# Side-chain requirements of a minibinder against a DUF2867 protein

A site that mixes hydrophobic side chains with charges and exposed backbone poses a double problem: a binder must cover the nonpolar surface while compensating each polar group it removes from water. The target here, a DUF2867 domain-containing protein from Tepidiforma (possibly a single domain of it), presented such a site across its helices, strands and loops.

Target sequence: MPRRRTVTLDLDVIEEARGWYGLAGEPIPEPPPPTSEWLGRLIHWSKELQPYPGWKTVEFDFHHIFSPVESRWLRRGLLPREMEDKWLGIMAEGELLIARSWTRYIVTRIPYRLTDDGCVEAVGLVHSTPERRVDVDAVAYHISSILGWWTAGAWERISAYGVRKY

Starting binder, 69 residues: MSREEELEKFARILKRALDIYLNVVEWDEDEAEENPDGETLYAALVDTLIKEFGFTEEEVEEAIERVRR

Predicted structure:
Amino acid sequence: MPRRRTVTLDLDVIEEARGWYGLAGEPIPEPPPPTSEWLGRLIHWSKELQPYPGWKTVEFDFHHIFSPVESRWLRRGLLPREMEDKWLGIMAEGELLIARSWTRYIVTRIPYRLTDDGCVEAVGLVHSTPERRVDVDAVAYHISSILGWWTAGAWERISAYGVRKY
Amino acid sequence: MSREEELEKFARILKRALDIYLNVVEWDEDEAEENPDGETLYAALVDTLIKEFGFTEEEVEEAIERVRR
Repeated sequence: MPRRRTVTLDLDVIEEARGWYGLAGEPIPEPPPPTSEWLGRLIHWSKELQPYPGWKTVEFDFHHIFSPVESRWLRRGLLPREMEDKWLGIMAEGELLIARSWTRYIVTRIPYRLTDDGCVEAVGLVHSTPERRVDVDAVAYHISSILGWWTAGAWERISAYGVRKY
Repeated sequence: MSREEELEKFARILKRALDIYLNVVEWDEDEAEENPDGETLYAALVDTLIKEFGFTEEEVEEAIERVRR
């Protein structure tokens, strides 16, 4: 009988991912208020999100409660700054959606609910994969890297040229 | 594409856009309408759907009403 494996955020991977931008160990600032331009970008990217064609999905147990500031960064989204940014993250329809930026194919969906205080509580994970075996450690590395950037506002705070904006 | 398929795509785009708007402003629908920043973002949502994605004002208003139910 199939067993649902557990994925957990890897704190070392999160810090490594943030370290790529010089943000390891730094306090996470509040996101700026969204502009009309930013909202328009979110809506535009969300229109093009679609399931990965021909791939299978695998479900994992995944539970995590994000901090208030991390939750506000999740609501803001993770949008590519340049062609080299290969991921996007959008919070929509009760899920955190992680997709390849070039194709808009969704690779990982993380269903969530809101705590009484408005924090994002992840309550599962659905990962898209070709017909090959899924490595749970690779999934953990994948989500820890992307959520590490997303929850810290890394792509807003550090330009694609590596210049720190704040 | 058939008329029905076009309507389904339209509804999906609008529903997702409204959900994103609400998630961005971090309040329920009633609080968003009273918040000055939410009202500003509401106008941006409407303008984006009309000007950049080709929806009519009537289509946007209808979609918002359905979500609020």

Nothing was assayed, and all structures and effects on binding were computed predictions.

In the starting model, binder helix 1 lay against the target's Leu39 to Lys47 and Ile90 to Glu93 segments, while helix 3 ran from target Pro34 to Lys47. Each round mutated the parent sequence, meaning the best design up to that point.

## Round 1: Arg16 to Phe and Glu26 to Ala

With Arg16 mutated to Phe and Glu26 to Ala, the complex was predicted to weaken. Arg16, in helix 1, had formed a salt bridge with target Glu93 and a hydrogen bond to the backbone of target Ser46, while the loop residue Glu26 had paired with target Arg75. The variant could not be placed reliably. Lost charge pairing was a plausible cause, although the mutations were not separated.

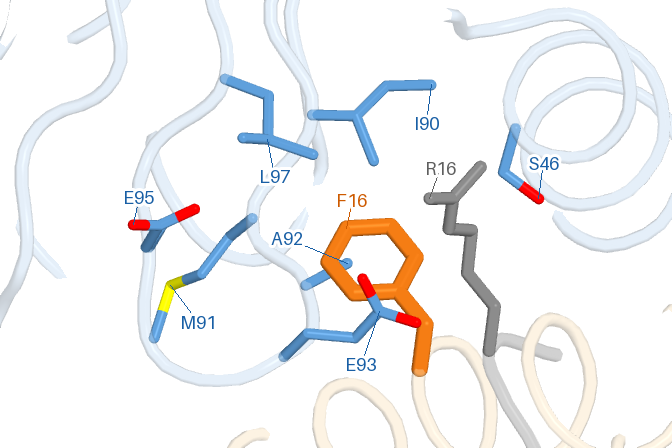
Arg16 to Phe, overlaid on the parent pose near target Ser46 and Glu93, with the old side chain gray, the new one orange and target residues blue. The close-ups each come from a single predicted structure, whose polar contacts are dashed; only those that persist from model to model count as bonds in the text.

## Round 2: Thr48 to Ala

Benchmarked against the parent sequence, the Thr48 to Ala variant ranked higher for predicted binding and was carried forward. This helix 3 position rested against target Ile43 both before and after. A small nonpolar group may have suited that isoleucine better than a hydroxyl-bearing one, and alanine also favors helices.

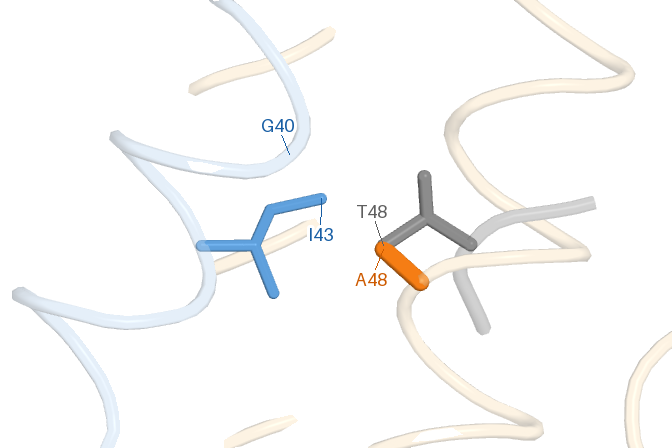
Thr48 to Ala beside target Gly40 and Ile43.

## Round 3: Arg12 to Phe and Leu41 to Asn

The binder bearing Arg12 to Phe and Leu41 to Asn was expected to form a looser complex than its parent. Arg12 in helix 1 had only grazed target Glu93, whereas Leu41 in helix 3 had leaned on target Thr35. No dependable pose emerged. A polar amide probably replaced leucine poorly, but Phe12 may also have contributed.

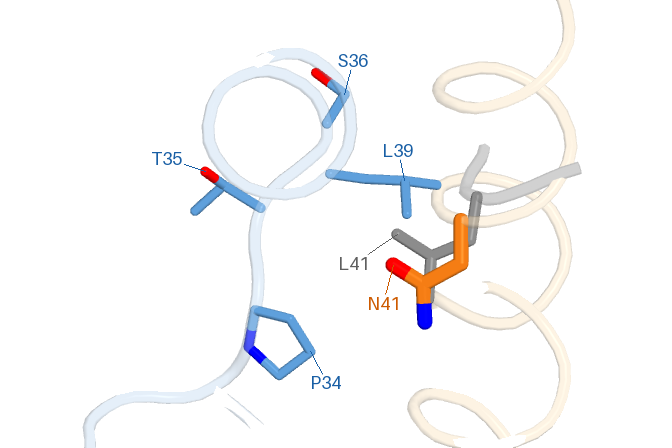
Leu41 to Asn near target Pro34, Thr35, Ser36 and Leu39.

## Round 4: Arg16 to Ile

Scoring of Arg16 to Ile placed it far below the parent sequence in predicted binding. The arginine had hydrogen-bonded to the target backbone at Ser46 and Leu49 and paired with target Glu93. The variant's placement was uncertain, but a short, uncharged isoleucine could supply none of these interactions, which likely explained the loss.

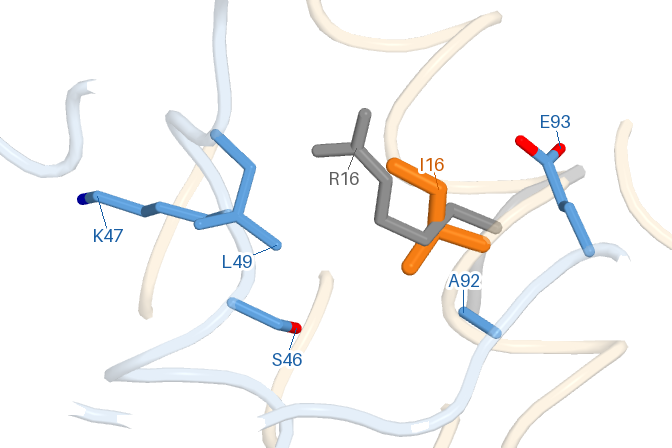
Arg16 to Ile among target Ser46, Leu49 and Glu93.

## Round 5: Leu41 to Asn and Glu52 to Tyr

For Leu41 to Asn with Glu52 to Tyr, predicted affinity was severely compromised. In the parent, Leu41 met target Thr35, and Glu52, farther along helix 3, made a hydrogen bond to target His44 and a salt bridge with target Lys47. The variant had no trustworthy pose. Removing the carboxylate may have compounded the loss of leucine packing.

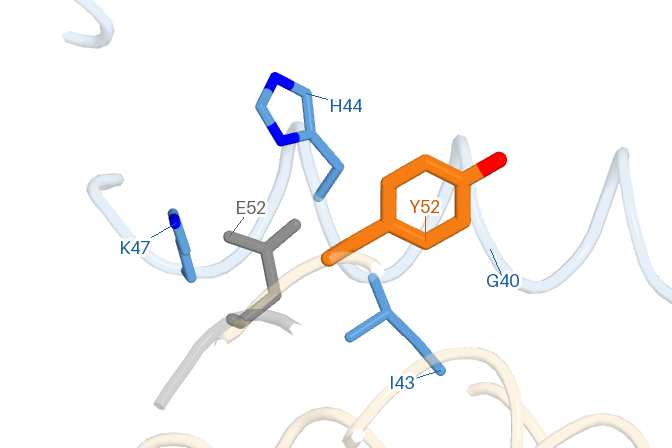
Glu52 to Tyr near target Ile43, His44 and Lys47.

## Round 6: Leu45 to Ala

Owing to the Leu45 to Ala mutation, the modelled complex weakened. This helix 3 leucine had merely brushed target Leu39 and Ile43, and the variant could not be positioned with confidence, so contacts explained little. The side chain may have supported the binder's own packing.

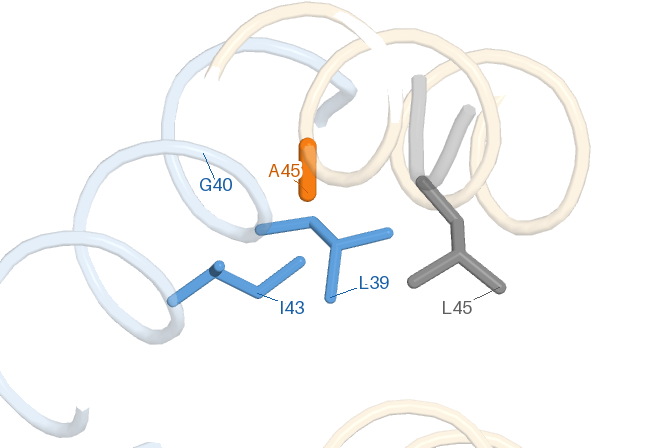
Leu45 to Ala, overlaid on the parent pose beside target Leu39 and Ile43.

## Round 7: Trp27 to Leu and Glu39 to Arg

Compared with the parent sequence, the variant combining Trp27 to Leu and Glu39 to Arg ranked higher for computed binding, and both mutations were kept. The loop residue Trp27 had contacted target Pro31 through Pro34 and Arg72, yet Leu27 held no persistent contact. In helix 3, Arg39 lightly touched target Ser36, where Glu39 had had no steady partner. These contacts did not account for the gain.

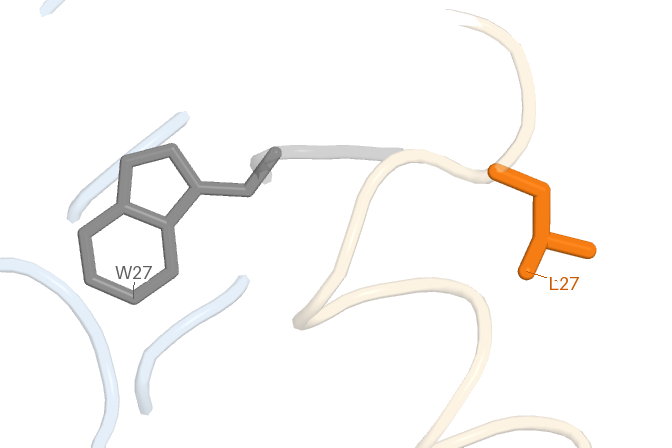
Trp27 to Leu, with the old binder overlaid on the new pose and no target residue near enough to draw.

## Round 8: Glu33 to Met

The complex bearing Glu33 to Met was predicted to be far looser than the parent's. Glu33, in helix 2, had made no lasting target contact, and the variant's pose was unresolved, leaving the result unexplained by the interface.

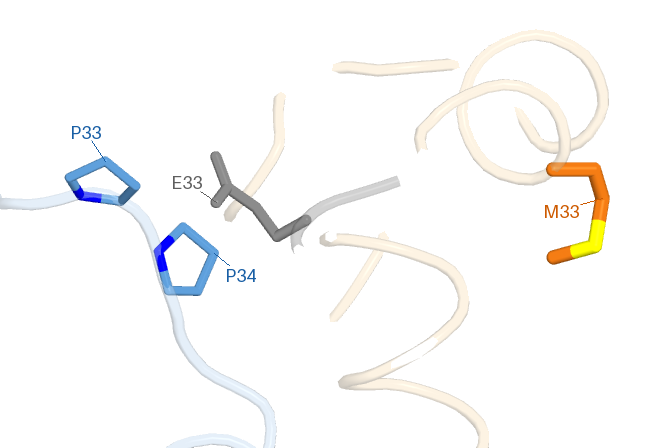
Glu33 to Met, overlaid on the parent pose near target Pro33 and Pro34.

## Round 9: Leu41 to Ser

Evaluation of Leu41 to Ser put it far beneath the parent sequence in modelled binding. Leu41 had packed against target Leu39 in this parent, and the serine variant gave no reliable arrangement. Consistent with both asparagine variants, this single mutation suggested that the position needed hydrophobic bulk.

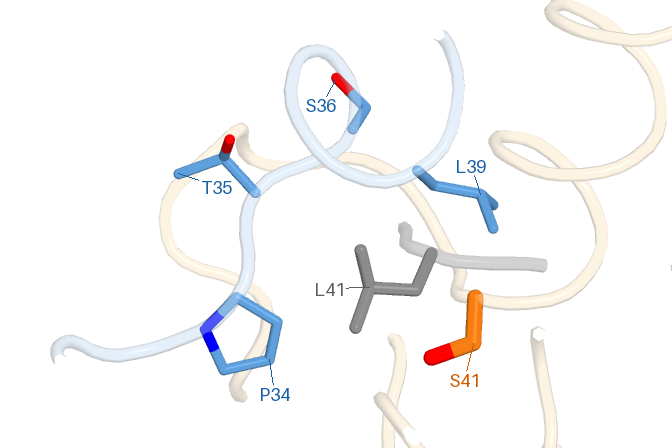
Leu41 to Ser beside target Pro34, Thr35 and Leu39.

## Round 10: Glu52 to Thr

For Glu52 to Thr, computed affinity fell sharply. Threonine still touched target Lys47, but lost the salt bridge and backbone hydrogen bond to it, along with the contacts to target His44. Binder Ala48 also lost its packing against target Ile43. Glutamate's reach and charge both appeared to matter, as round 5 had hinted.

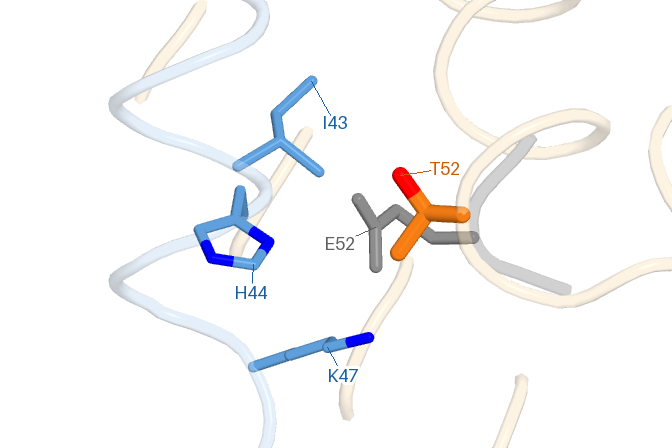
Glu52 to Thr facing target Ile43, His44 and Lys47.

## Round 11: Ile20 to Val, Glu33 to Gln and Ala44 to Phe

With Ile20 to Val, Glu33 to Gln and Ala44 to Phe combined, the predicted complex weakened greatly. Ile20 in helix 1 had nestled against target Leu42, Ile90 and Ala92, Ala44 in helix 3 had met target Ser36, and Glu33 had lacked a steady contact. No convincing pose was found. Valine may have underfilled its site or phenylalanine crowded its own, but no single mutation could be blamed.

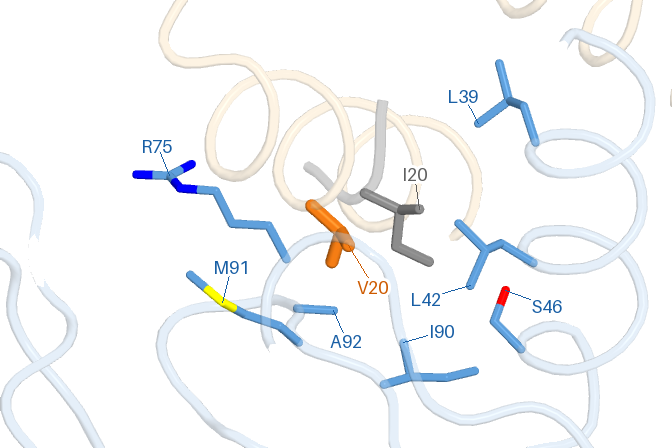
Ile20 to Val, overlaid on the parent pose among target Leu42, Ile90 and Ala92.

## Round 12: Ala17 to Arg

Set against the parent sequence, the Ala17 to Arg variant ranked far lower for predicted binding. Ala17 in helix 1 had sat against target Ile43. Although the new pose was uncertain, a long, charged side chain probably fitted badly at this close nonpolar contact.

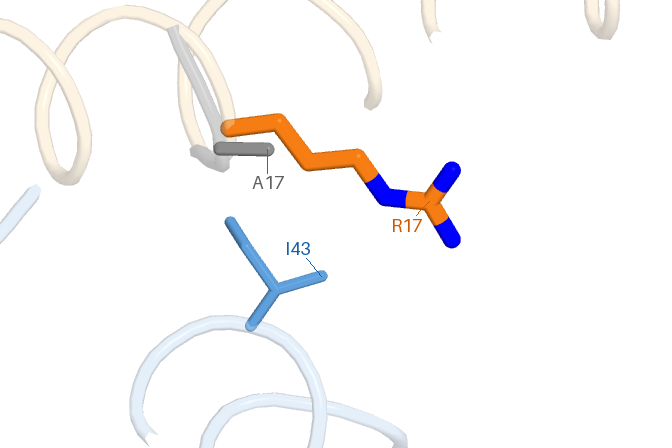
Ala17 to Arg beside target Ile43.

## Round 13: Val24 to Leu

The binder bearing Val24 to Leu was expected to form a far tighter complex and became the parent sequence. Valine, in helix 1, had reached only target Pro34, whereas leucine also engaged target Trp38, Leu39 and Leu42. Fuller coverage of this hydrophobic patch apparently outweighed the loss of contacts from binder Arg16, Ile20 and Asn23 to target Leu49, Ala92 and Met91, respectively.

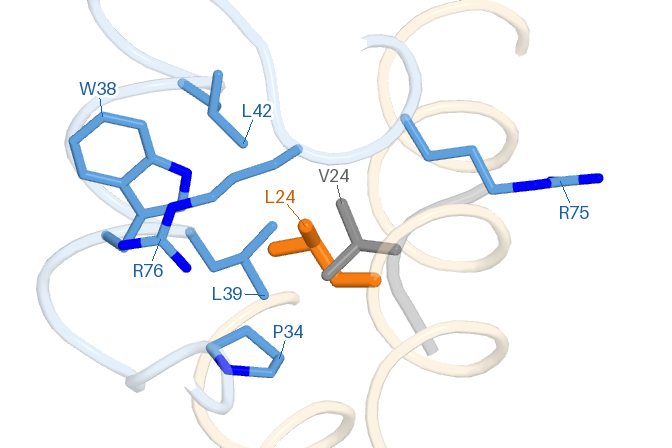
Val24 to Leu among target Pro34, Trp38, Leu39 and Leu42.

## Round 14: Asp19 to Ser, Tyr42 to Phe and Glu58 to Ala

Scoring of Asp19 to Ser, Tyr42 to Phe and Glu58 to Ala together placed them above the parent sequence in predicted binding, and all were retained. In helix 1, Ser19 kept aspartate's contact with target Ala92 and hydrogen bond to the target Glu93 backbone, and added packing against Glu93. Positions 42 (helix 3) and 58 (helix 4) had no steady target contact before or after.

Binder Arg16 and Ile20 recovered the contacts lost in round 13, and the Asn23 backbone bonded to target Arg75. Meanwhile, binder Lys9, Ile13 and Arg16 lost interactions with target Glu48, Lys47 and Ser46, respectively. Relief of repulsion near target Glu93 was plausible, but no mutation was isolated.

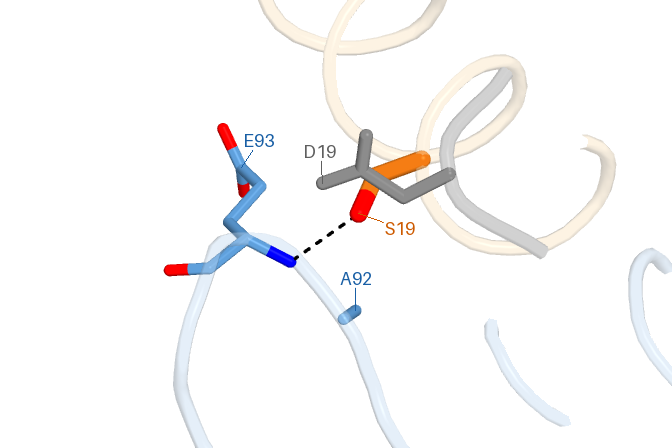
Asp19 to Ser beside target Ala92 and Glu93.

## Round 15: Ile50 to Val

For Ile50 to Val, predicted affinity was essentially unaltered, so the parent sequence stood. Neither side chain at this helix 3 position consistently touched the target. Binder Arg16 gained packing with target Leu49, and binder Glu52 a salt bridge with target Lys47, without evident benefit.

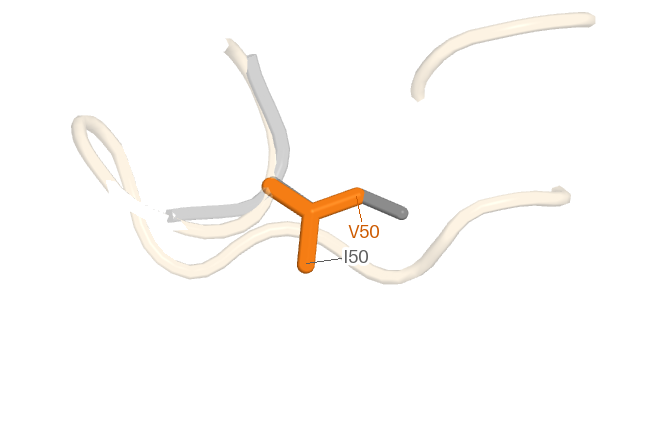
Ile50 to Val, with no target residue near enough to draw.

## Round 16: Arg16 to Ile, Glu26 to Ala and Glu65 to Ala

Owing to the combination of Arg16 to Ile, Glu26 to Ala and Glu65 to Ala, the modelled complex weakened greatly. Ile16 lacked arginine's bonds to target Leu49 and Glu93. Ala26 only skimmed target Arg75, where glutamate had lain against both Arg72 and Arg75, and position 65 in helix 4 remained without steady contact. Binder Ile20, Asn23 and Glu52 also lost interactions, although Glu52 gained a salt bridge with target Lys47. Round 4 suggested that losing Arg16 could explain much of the decline.

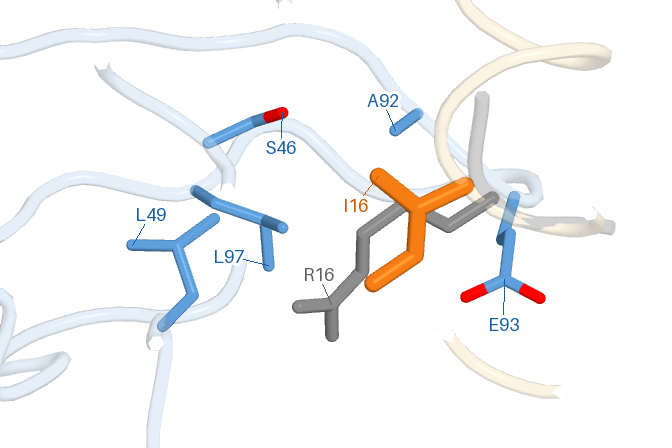
Arg16 to Ile near target Ser46, Leu49, Ala92 and Glu93.

## The resulting design and the target's preferences

The best design came from round 14 and ranked far above the start in predicted binding, with a confidently modelled interface. Its mutations introduced Ser19, Leu24, Leu27, Arg39, Phe42, Ala48 and Ala58.

Final sequence: MSREEELEKFARILKRALSIYLNLVELDEDEAEENPDGRTLFAALVDALIKEFGFTEAEVEEAIERVRR

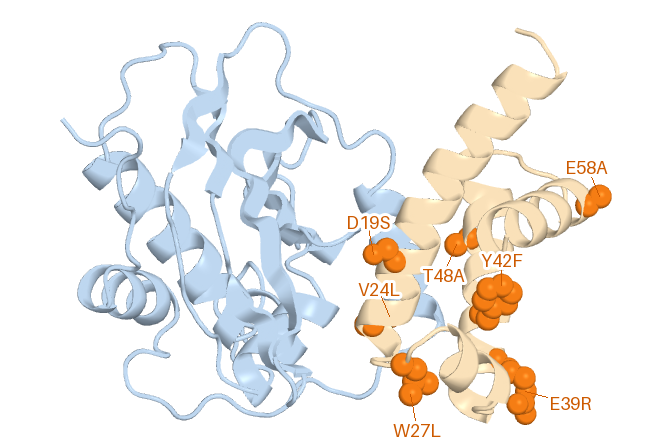
The final complex, with the target pale blue, the binder pale orange and side chains that differ from the start as orange spheres.

The predictions favored a hydrophobic center with carefully sized side chains. On the binder, this meant leucine at 24 to reach target Trp38, Leu39 and Leu42, leucines at 41 and 45, and small alanines at 17 and 48 near target Ile43. Binder Ile20 and Ala44 also contributed packing, although neither was tested alone.

Around this center, the models preferred long, charged binder residues: Arg16 for target Glu93 and the nearby backbone, and Glu52 for target His44 and Lys47. Binder Ser19, Asn23 and Glu26 added contacts whose individual value remained unestablished. The predictions disfavored hydrophobic replacements at 16, polar ones at 41, arginine at 17 and loss of the carboxylate at 52, as well as methionine at 33, for reasons the contacts did not reveal.